A lone phenylalanine sits among the mostly polar residues of this site on protein transport protein SEC31, with helices around it and an acidic loop nearby. The binder is an antibody Fv.

Target sequence: MVDTLSRDMQRVASKAPQNFAPQVKDTQKRLNLLFDHLNNEELVKPDTIAQLSQLANALESKNYGEAHQIQVSIHENKTEECGNWMVGIKRLISMSKATP

Starting design: VH: DVQLQESGPSLVKPSQTLSLTCSVTGDSVSSHQWSWIRKFPGNRLEYMGYVSRSGSAYYNPSLKSRISITRDTSKNQYYLDLNSVTTEDTATYYCANSRGEYWGQGTLVTVSA VL: DIVLTQSPATLSVTPGNSVSLSCRASQSIVILLHWYQQKSHESPRLLIKYANFRLSGIPSRFSGSGSGTDFTLSINSVETEDFGMYFCQQMLKKPFTFGGGTKLEIK

Folding the sequences together gives this model.
Amino acid sequence: MVDTLSRDMQRVASKAPQNFAPQVKDTQKRLNLLFDHLNNEELVKPDTIAQLSQLANALESKNYGEAHQIQVSIHENKTEECGNWMVGIKRLISMSKATP
Amino acid sequence: DVQLQESGPSLVKPSQTLSLTCSVTGDSVSSHQWSWIRKFPGNRLEYMGYVSRSGSAYYNPSLKSRISITRDTSKNQYYLDLNSVTTEDTATYYCANSRGEYWGQGTLVTVSA
Amino acid sequence: DIVLTQSPATLSVTPGNSVSLSCRASQSIVILLHWYQQKSHESPRLLIKYANFRLSGIPSRFSGSGSGTDFTLSINSVETEDFGMYFCQQMLKKPFTFGGGTKLEIK
């Protein structure tokens, strides 16, 4: 899941216009928070990790509607686990959809 | 202000168990994931493993049958036990949080007959 | 295990000049690479997370770049306090292995 999200972020970053560079860097910074949580076994619970894996697979398959629905479900039902990293996921979905 | 300090013997005989303690001040040991890293002569670093916030552990497969990492929340400490040591286990041992933000000073452990 | 190969093993530089230190991974780690500095008789100091995110308090002369398997730590206008060992560490797959290090020394 981490490798899949990171690959999509790198793909999006490589295609972003230069004037979007601050937004791309901030999005990566927020995704790095998620990666820290996962590597430190903190905040994000196993069922949420499973949903994030499904979200990552949806992005890889270009199923942006499914990715969005999963993101909304996590945000609404897992509020205590969502910090600044969820903003990164939301932005990645949006940017990924715009750069198929 | 988080501080870490390693303690334990500086000399261990071959075949014995190397036992080290990391004392944590400034935060609870249950609030972080904590790692052990060692540096061999010649400056090679090896990631040994960690104890998670829940108390579960991860061990480098190269050490798996010899290593144990545990914690004691009442003493605010976590520990390294390395069994059946050889001279190749001679190294400086560091405790650190798994994010790499806080490190102990390091303690040299020499394994020699 | 993911192997990180650092080159050169030793880099001699006159203060004021710029250098680049290389870290190569045996398989793609995308951007999950950290850089540490370790001076003599000190503990490692984290400089850069996730290839290019410099930590607060780290001088701006340090920068990181790269992705996939090839990564670079750049030091612009090396200062005397910069001499020491530099290590990369990958954070994608356990065990979170380190590179063999580059010694930065005065020429």

However plausible they seem, all structures and binding effects here are computed, not measured. Antibody residues are marked HC or LC for heavy or light chain and numbered sequentially along each; unmarked residues belong to the target. Each variant is built on and compared with the reference, the best design so far.

HC Gln33 hydrogen-bonds to the Asn39 backbone, HC Arg99 forms a salt bridge with Glu42, and both rest against Asn40, which HC Ser98 grazes. What do HC Gln33Lys, Ser98Gly and Arg99Asn do together?

Result: The variant ranks higher and becomes the reference. HC Lys33 and HC Asn99 hydrogen-bond to Asn40 through their backbones, and HC His32 meets Glu42. Glu41 shifts from HC Tyr50 and HC Ser52 to HC Lys33 and HC Arg53. The new backbone bonds may outweigh the lost salt bridge, but no single substitution can be credited.

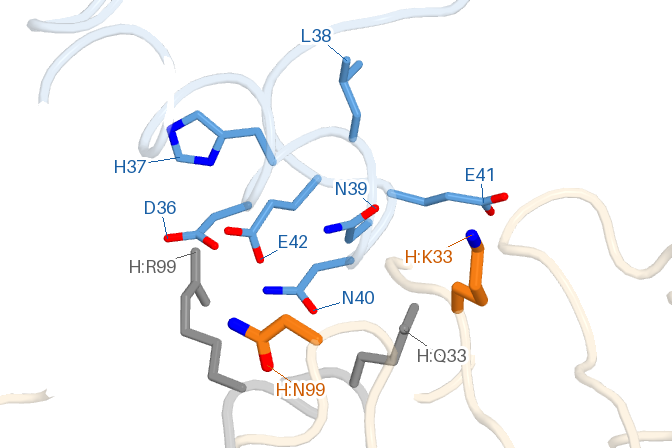
HC Arg99Asn and Gln33Lys near Asn39, Asn40, Glu41 and Glu42, with old side chains gray, new ones orange and target residues blue. Only one of the repeated predictions is pictured each time, with dashes for its possible hydrogen bonds; the text follows the consensus of the predictions, so the two can differ.

HC Lys33 holds Asn40 and Glu41, while HC Arg53 bonds to Glu41 and Val44. LC Tyr50 lies against Asn32, Phe35 and Asp36, hydrogen-bonding to Asp36 and Asn39. What follows from HC Lys33Gly, HC Arg53Tyr and LC Tyr50Trp?

Result: The combination is predicted to diminish binding greatly. No reliable placement on the target emerges, and the blame cannot be divided.

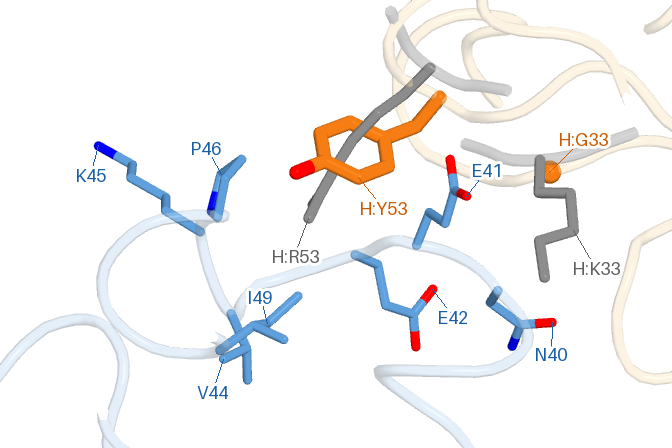
HC Arg53Tyr and Lys33Gly, overlaid on the reference pose, near Asn40, Glu41 and Val44.

What about LC Tyr50Trp alone, enlarging the ring against Asn32, Phe35 and Asp36?

Result: It ranks far lower, with no dependable pose, so this substitution suffices to do harm. Tryptophan may be too bulky, and it lacks the hydroxyl that reaches Asp36 and Asn39.

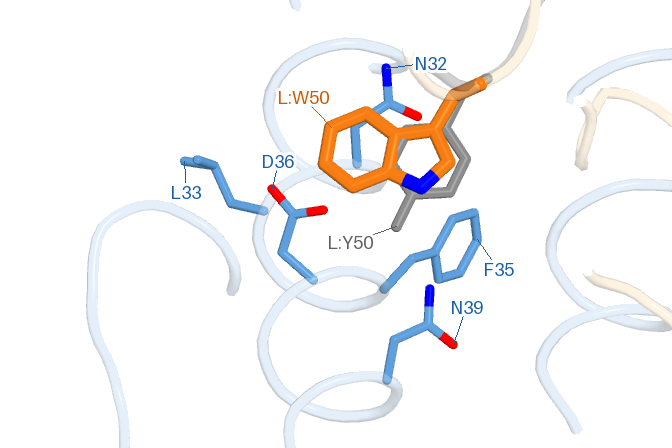
LC Tyr50Trp, overlaid on the reference pose, near Asn32, Phe35 and Asp36.

HC His32, in CDR-H1, leans on Glu42. How does HC His32Gly fare?

Result: It is computed to be strongly unfavorable. Glycine only brushes Asn40 and Glu41, and a new bond from HC Lys33 to the Asn39 backbone apparently cannot compensate. Glycine may also loosen the antibody loop.

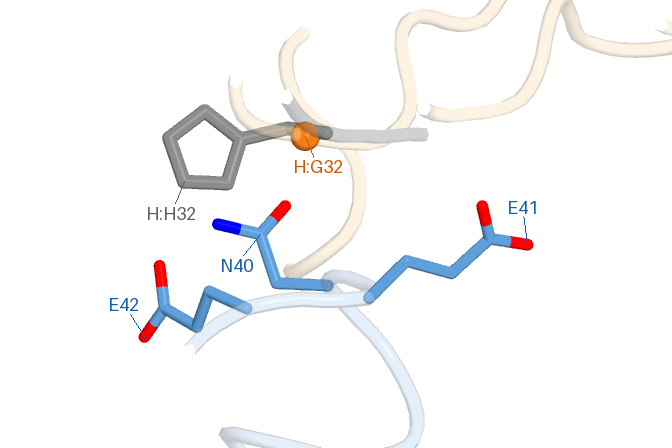
HC His32Gly beside Asn40, Glu41 and Glu42.

The framework residue LC Lys49 lies against Asp36 in a salt bridge. What does LC Lys49Tyr do?

Result: It is expected to hurt badly, and the binder's placement becomes uncertain. A neutral ring probably cannot replace the positive charge facing the aspartate.

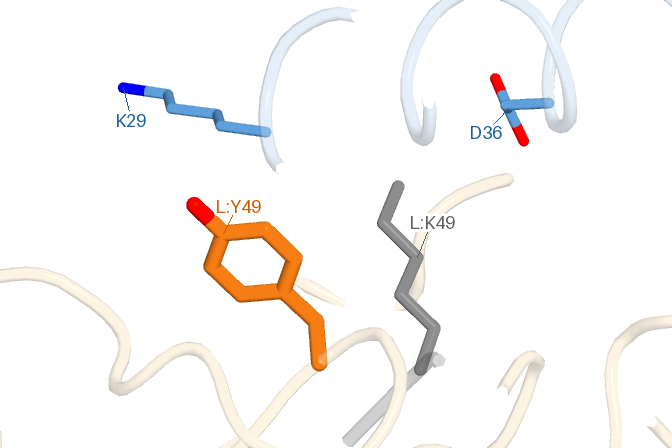
LC Lys49Tyr with Lys29 and Asp36.

HC Tyr50 makes only glancing contact with Glu41. How does HC Tyr50Arg compare?

Result: The variant is far inferior by the score and has no trustworthy pose. Arginine near glutamate looks attractive on charge alone, and the contacts leave the loss unexplained.

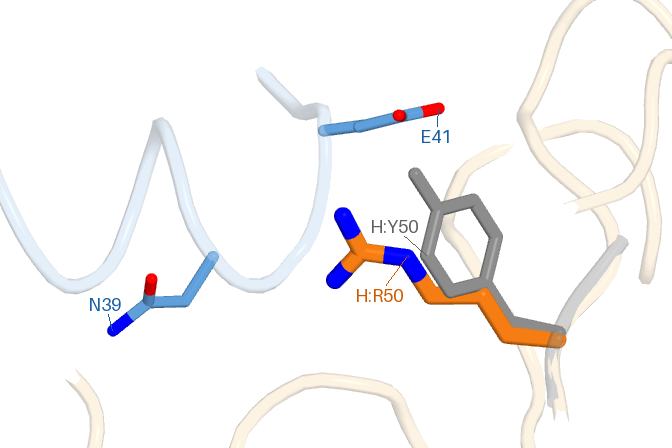
HC Tyr50Arg, overlaid on the reference pose, near Asn39 and Glu41.

HC His32Asn puts an amide where the imidazole ring meets Glu42. Which way does it go?

Result: It ranks far lower. Asparagine finds no lasting contact, while HC Asn99 loses its packing against Asn40 and LC Lys49 against Asp36. As with glycine, the ring's contact with Glu42 seems to be missed.

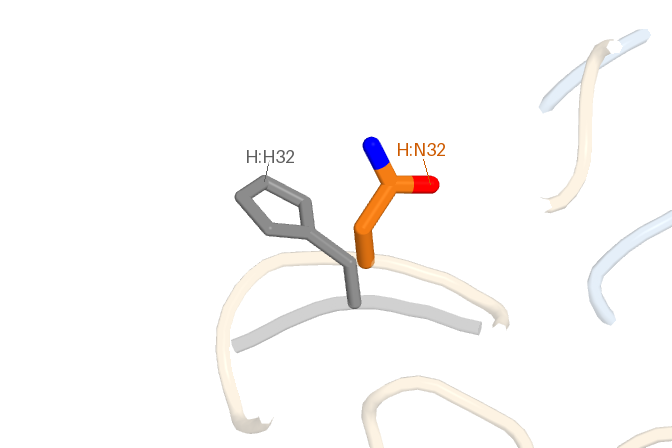
HC His32Asn, with the reference binder overlaid on the new pose and no target residue near enough to draw.

LC Tyr50Ser keeps a hydroxyl but removes the ring lying along Asn32, Phe35 and Asp36. What happens?

Result: It is predicted to diminish binding sharply, leaving no credible pose. Serine is probably too short to put its hydroxyl where tyrosine does.

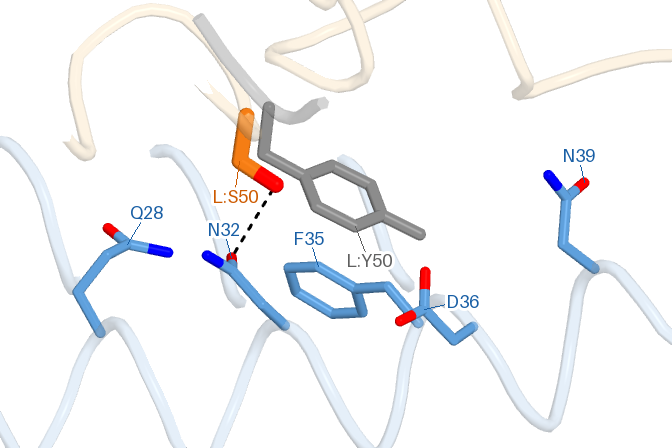
LC Tyr50Ser with Asn32, Phe35, Asp36 and Asn39.

And LC Tyr50Phe, which keeps the ring but drops the hydroxyl bonded to Asp36 and Asn39?

Result: This is computed to be highly unfavorable, and the complex is not reliably placed. Since only an oxygen is removed, the hydrogen bonds appear central to what tyrosine contributes.

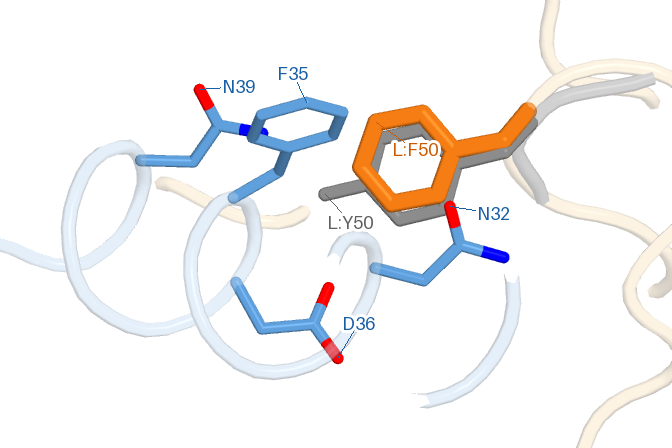
LC Tyr50Phe, overlaid on the reference pose, near Phe35, Asp36 and Asn39.

HC Lys33 pairs backbone to backbone with Asn40 and lies against Glu41. What does reversing its charge with HC Lys33Asp do?

Result: The variant ranks far lower, without a convincing pose. Repulsion from Glu41 and Glu42 is a likely cause.

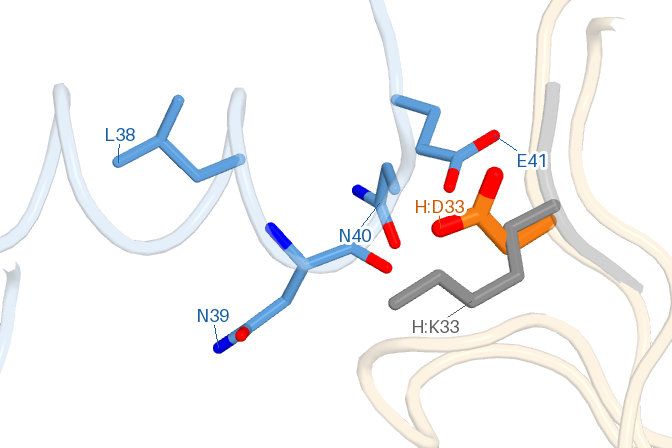
HC Lys33Asp, overlaid on the reference pose, near Asn40 and Glu41.

HC Ser52 grazes Glu41, HC Arg53 bonds to the backbones of Glu41 and Val44, and LC Leu92 touches Asp3. What comes of HC Ser52Phe, HC Arg53Lys and LC Leu92Thr?

Result: Together they are expected to hurt severely, and no firm pose emerges. Crowding by phenylalanine or loss of arginine's branched hydrogen-bonding group could be responsible, but nothing separates the substitutions.

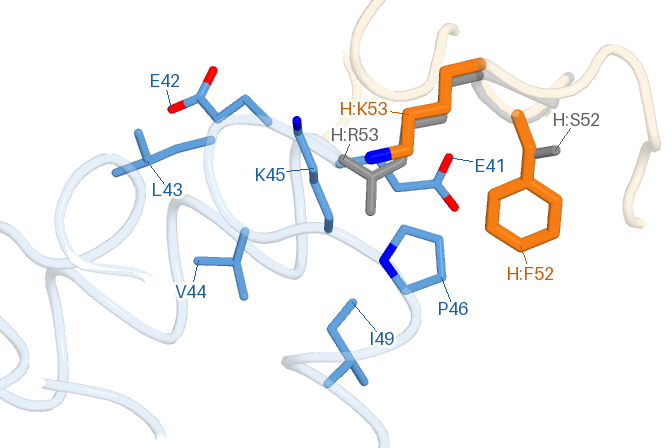
HC Arg53Lys and Ser52Phe, overlaid on the reference pose, near Glu41 and Val44.

LC Ile31, in CDR-L1, rests against Gln10. How does LC Ile31Phe fare?

Result: It is predicted to boost binding, and this variant becomes the reference. The ring contacts Ser6, Met9, Gln28 and Phe35, while HC Asn99 gains a hydrogen bond to Asp36. The larger side chain probably fills a partly hydrophobic space between helices that isoleucine leaves open.

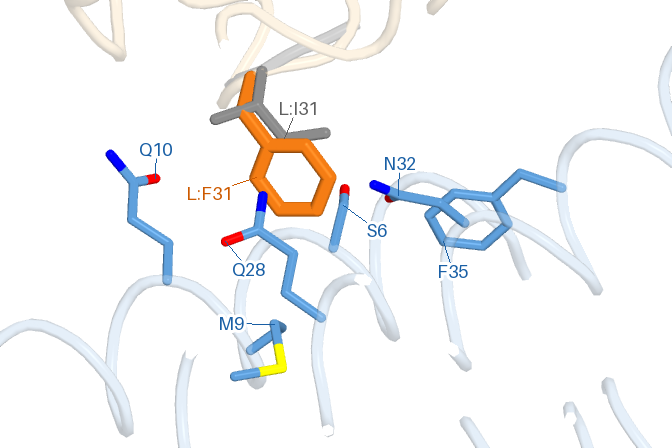
LC Ile31Phe among Ser6, Met9, Gln10, Gln28 and Phe35.

In this reference, LC Tyr50 still contacts Asn32, Phe35, Asp36 and Asn39. What does LC Tyr50Ser do here?

Result: It is again far inferior by the score. Serine now has a modelled hydrogen bond to Asn32, apparently a poor exchange for tyrosine's packing and bonds.

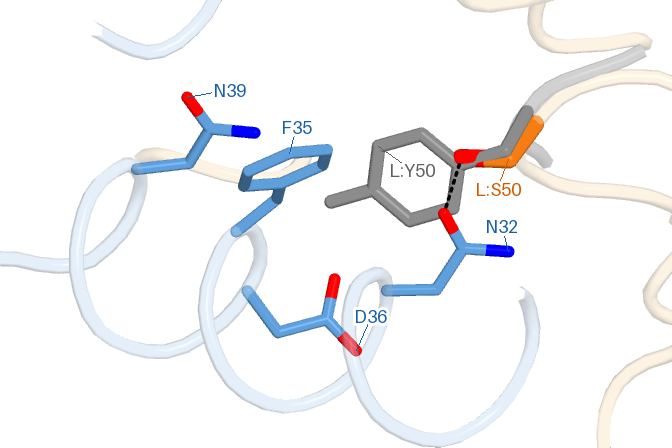
LC Tyr50Ser beside Asn32, Phe35, Asp36 and Asn39.

HC Lys33Arg keeps the positive charge at the position that bonds to Asn40 and touches Glu41. How does it compare?

Result: It ranks about level, so the reference keeps lysine. Arginine preserves those contacts and adds a salt bridge with Glu41. The cost of stripping water from the charges may cancel that gain.

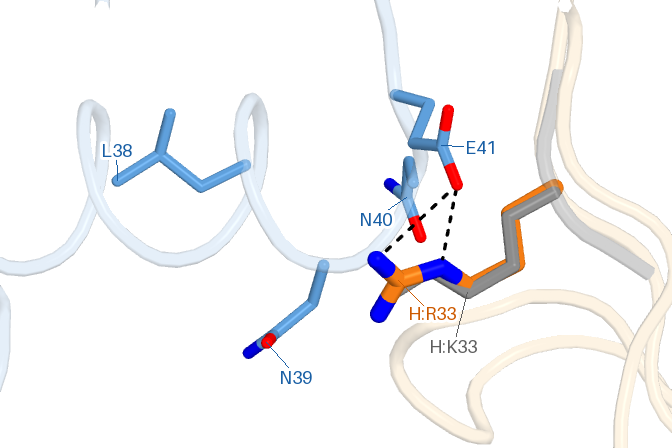
HC Lys33Arg beside Asn39, Asn40 and Glu41.

HC Gly98, in CDR-H3, just skims Asn39 and Asn40. What is the effect of HC Gly98Tyr?

Result: It is computed to be very unfavorable, with the binder's position unresolved. There is probably too little room for an aromatic ring.

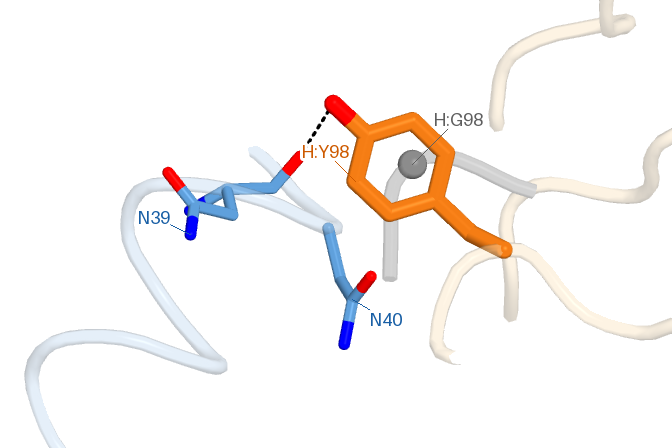
HC Gly98Tyr with Asn39 and Asn40.

LC Tyr50Leu puts an aliphatic side chain where tyrosine meets Phe35 and bonds to Asp36 and Asn39. Where does it rank?

Result: Far lower, and without a dependable pose. Leucine might suit Phe35, but its side chain offers no hydrogen bonds to the polar neighbors.

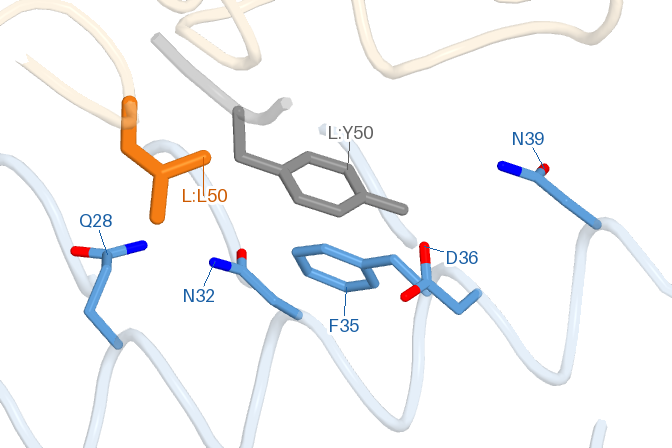
LC Tyr50Leu with Asn32, Phe35, Asp36 and Asn39.

What if LC Tyr50Asn presents a polar amide to that same stretch, from Asn32 to Asn39?

Result: It is expected to hurt, though less drastically than the other replacements here. Asparagine both hydrogen-bonds to Asn32 and rests against it, which may partly offset losing Phe35, Asp36 and Asn39.

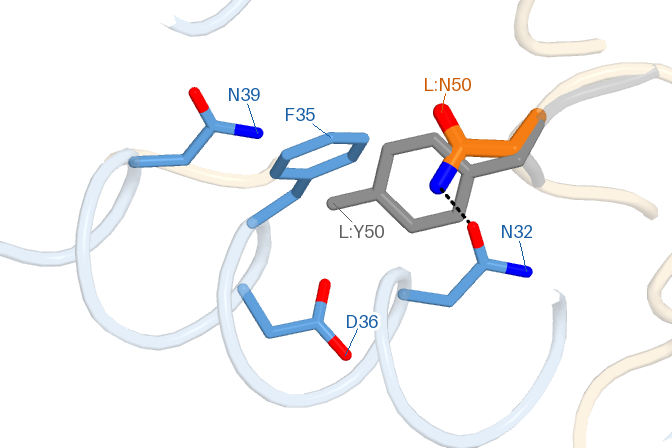
LC Tyr50Asn with Asn32, Phe35, Asp36 and Asn39.

HC Ser52 brushes Glu41, HC Gly98 brushes Asn39 and Asn40, and LC Tyr50 holds the helix around Asp36. What do HC Ser52Gly, HC Gly98Pro and LC Tyr50Asn do together?

Result: The variant ranks lower. HC Gly52 still grazes Glu41, HC Pro98 settles against Asn39 and Asn40, and HC Lys33 and HC Glu101 gain contacts with Asn40. However, LC Asn50 reaches only Asn32, and HC Arg53 loses its bond to Val44. The missing tyrosine probably explains much of the drop, since LC Tyr50Asn alone also ranks lower.

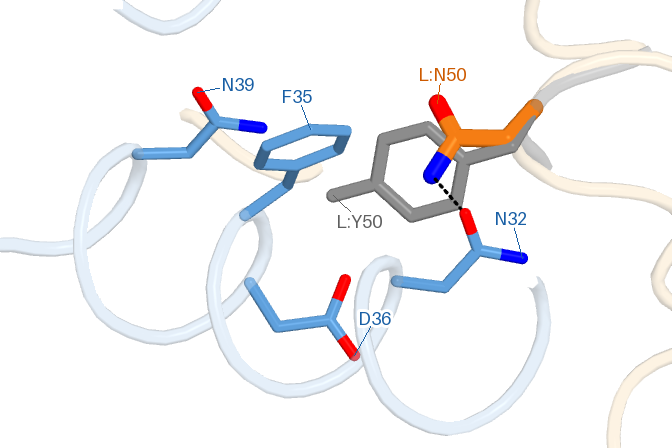
LC Tyr50Asn in the combined variant, beside Asn32, Phe35, Asp36 and Asn39.

The best design overall carries HC Gln33Lys, HC Ser98Gly, HC Arg99Asn and LC Ile31Phe. It ranks far higher than the start, and its interface is predicted with confidence.

Final design: VH: DVQLQESGPSLVKPSQTLSLTCSVTGDSVSSHKWSWIRKFPGNRLEYMGYVSRSGSAYYNPSLKSRISITRDTSKNQYYLDLNSVTTEDTATYYCANGNGEYWGQGTLVTVSA VL: DIVLTQSPATLSVTPGNSVSLSCRASQSIVFLLHWYQQKSHESPRLLIKYANFRLSGIPSRFSGSGSGTDFTLSINSVETEDFGMYFCQQMLKKPFTFGGGTKLEIK

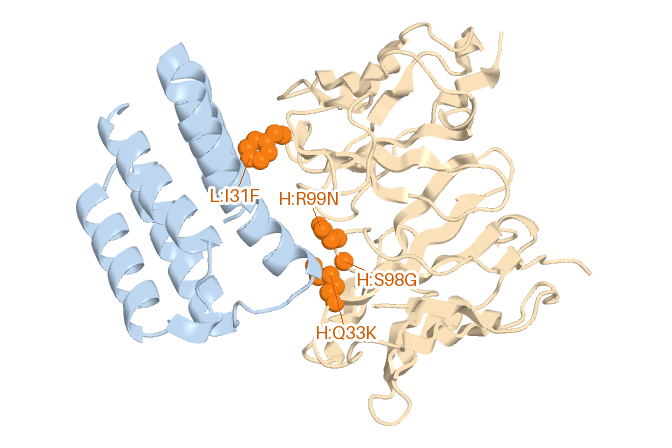
The whole final complex, with the target pale blue, the binder pale orange and side chains that differ from the start as orange spheres.

So what does this target want? Along its helices, the predictions favor LC Tyr50, whose ring and hydroxyl together are matched by no replacement tried, and the positive LC Lys49 opposite Asp36. They also favor an aromatic LC Phe31 reaching Met9 and Phe35.

At the acidic loop, they favor HC His32 against Glu42 and either lysine or arginine at HC position 33. The best design also holds this loop through backbone hydrogen bonds involving HC Arg53 and HC Asn99, though neither is tested alone. The predictions argue against a negative charge at HC position 33, a bulky ring at HC position 98 and arginine at HC position 50, and they warn that an extra salt bridge need not improve a design.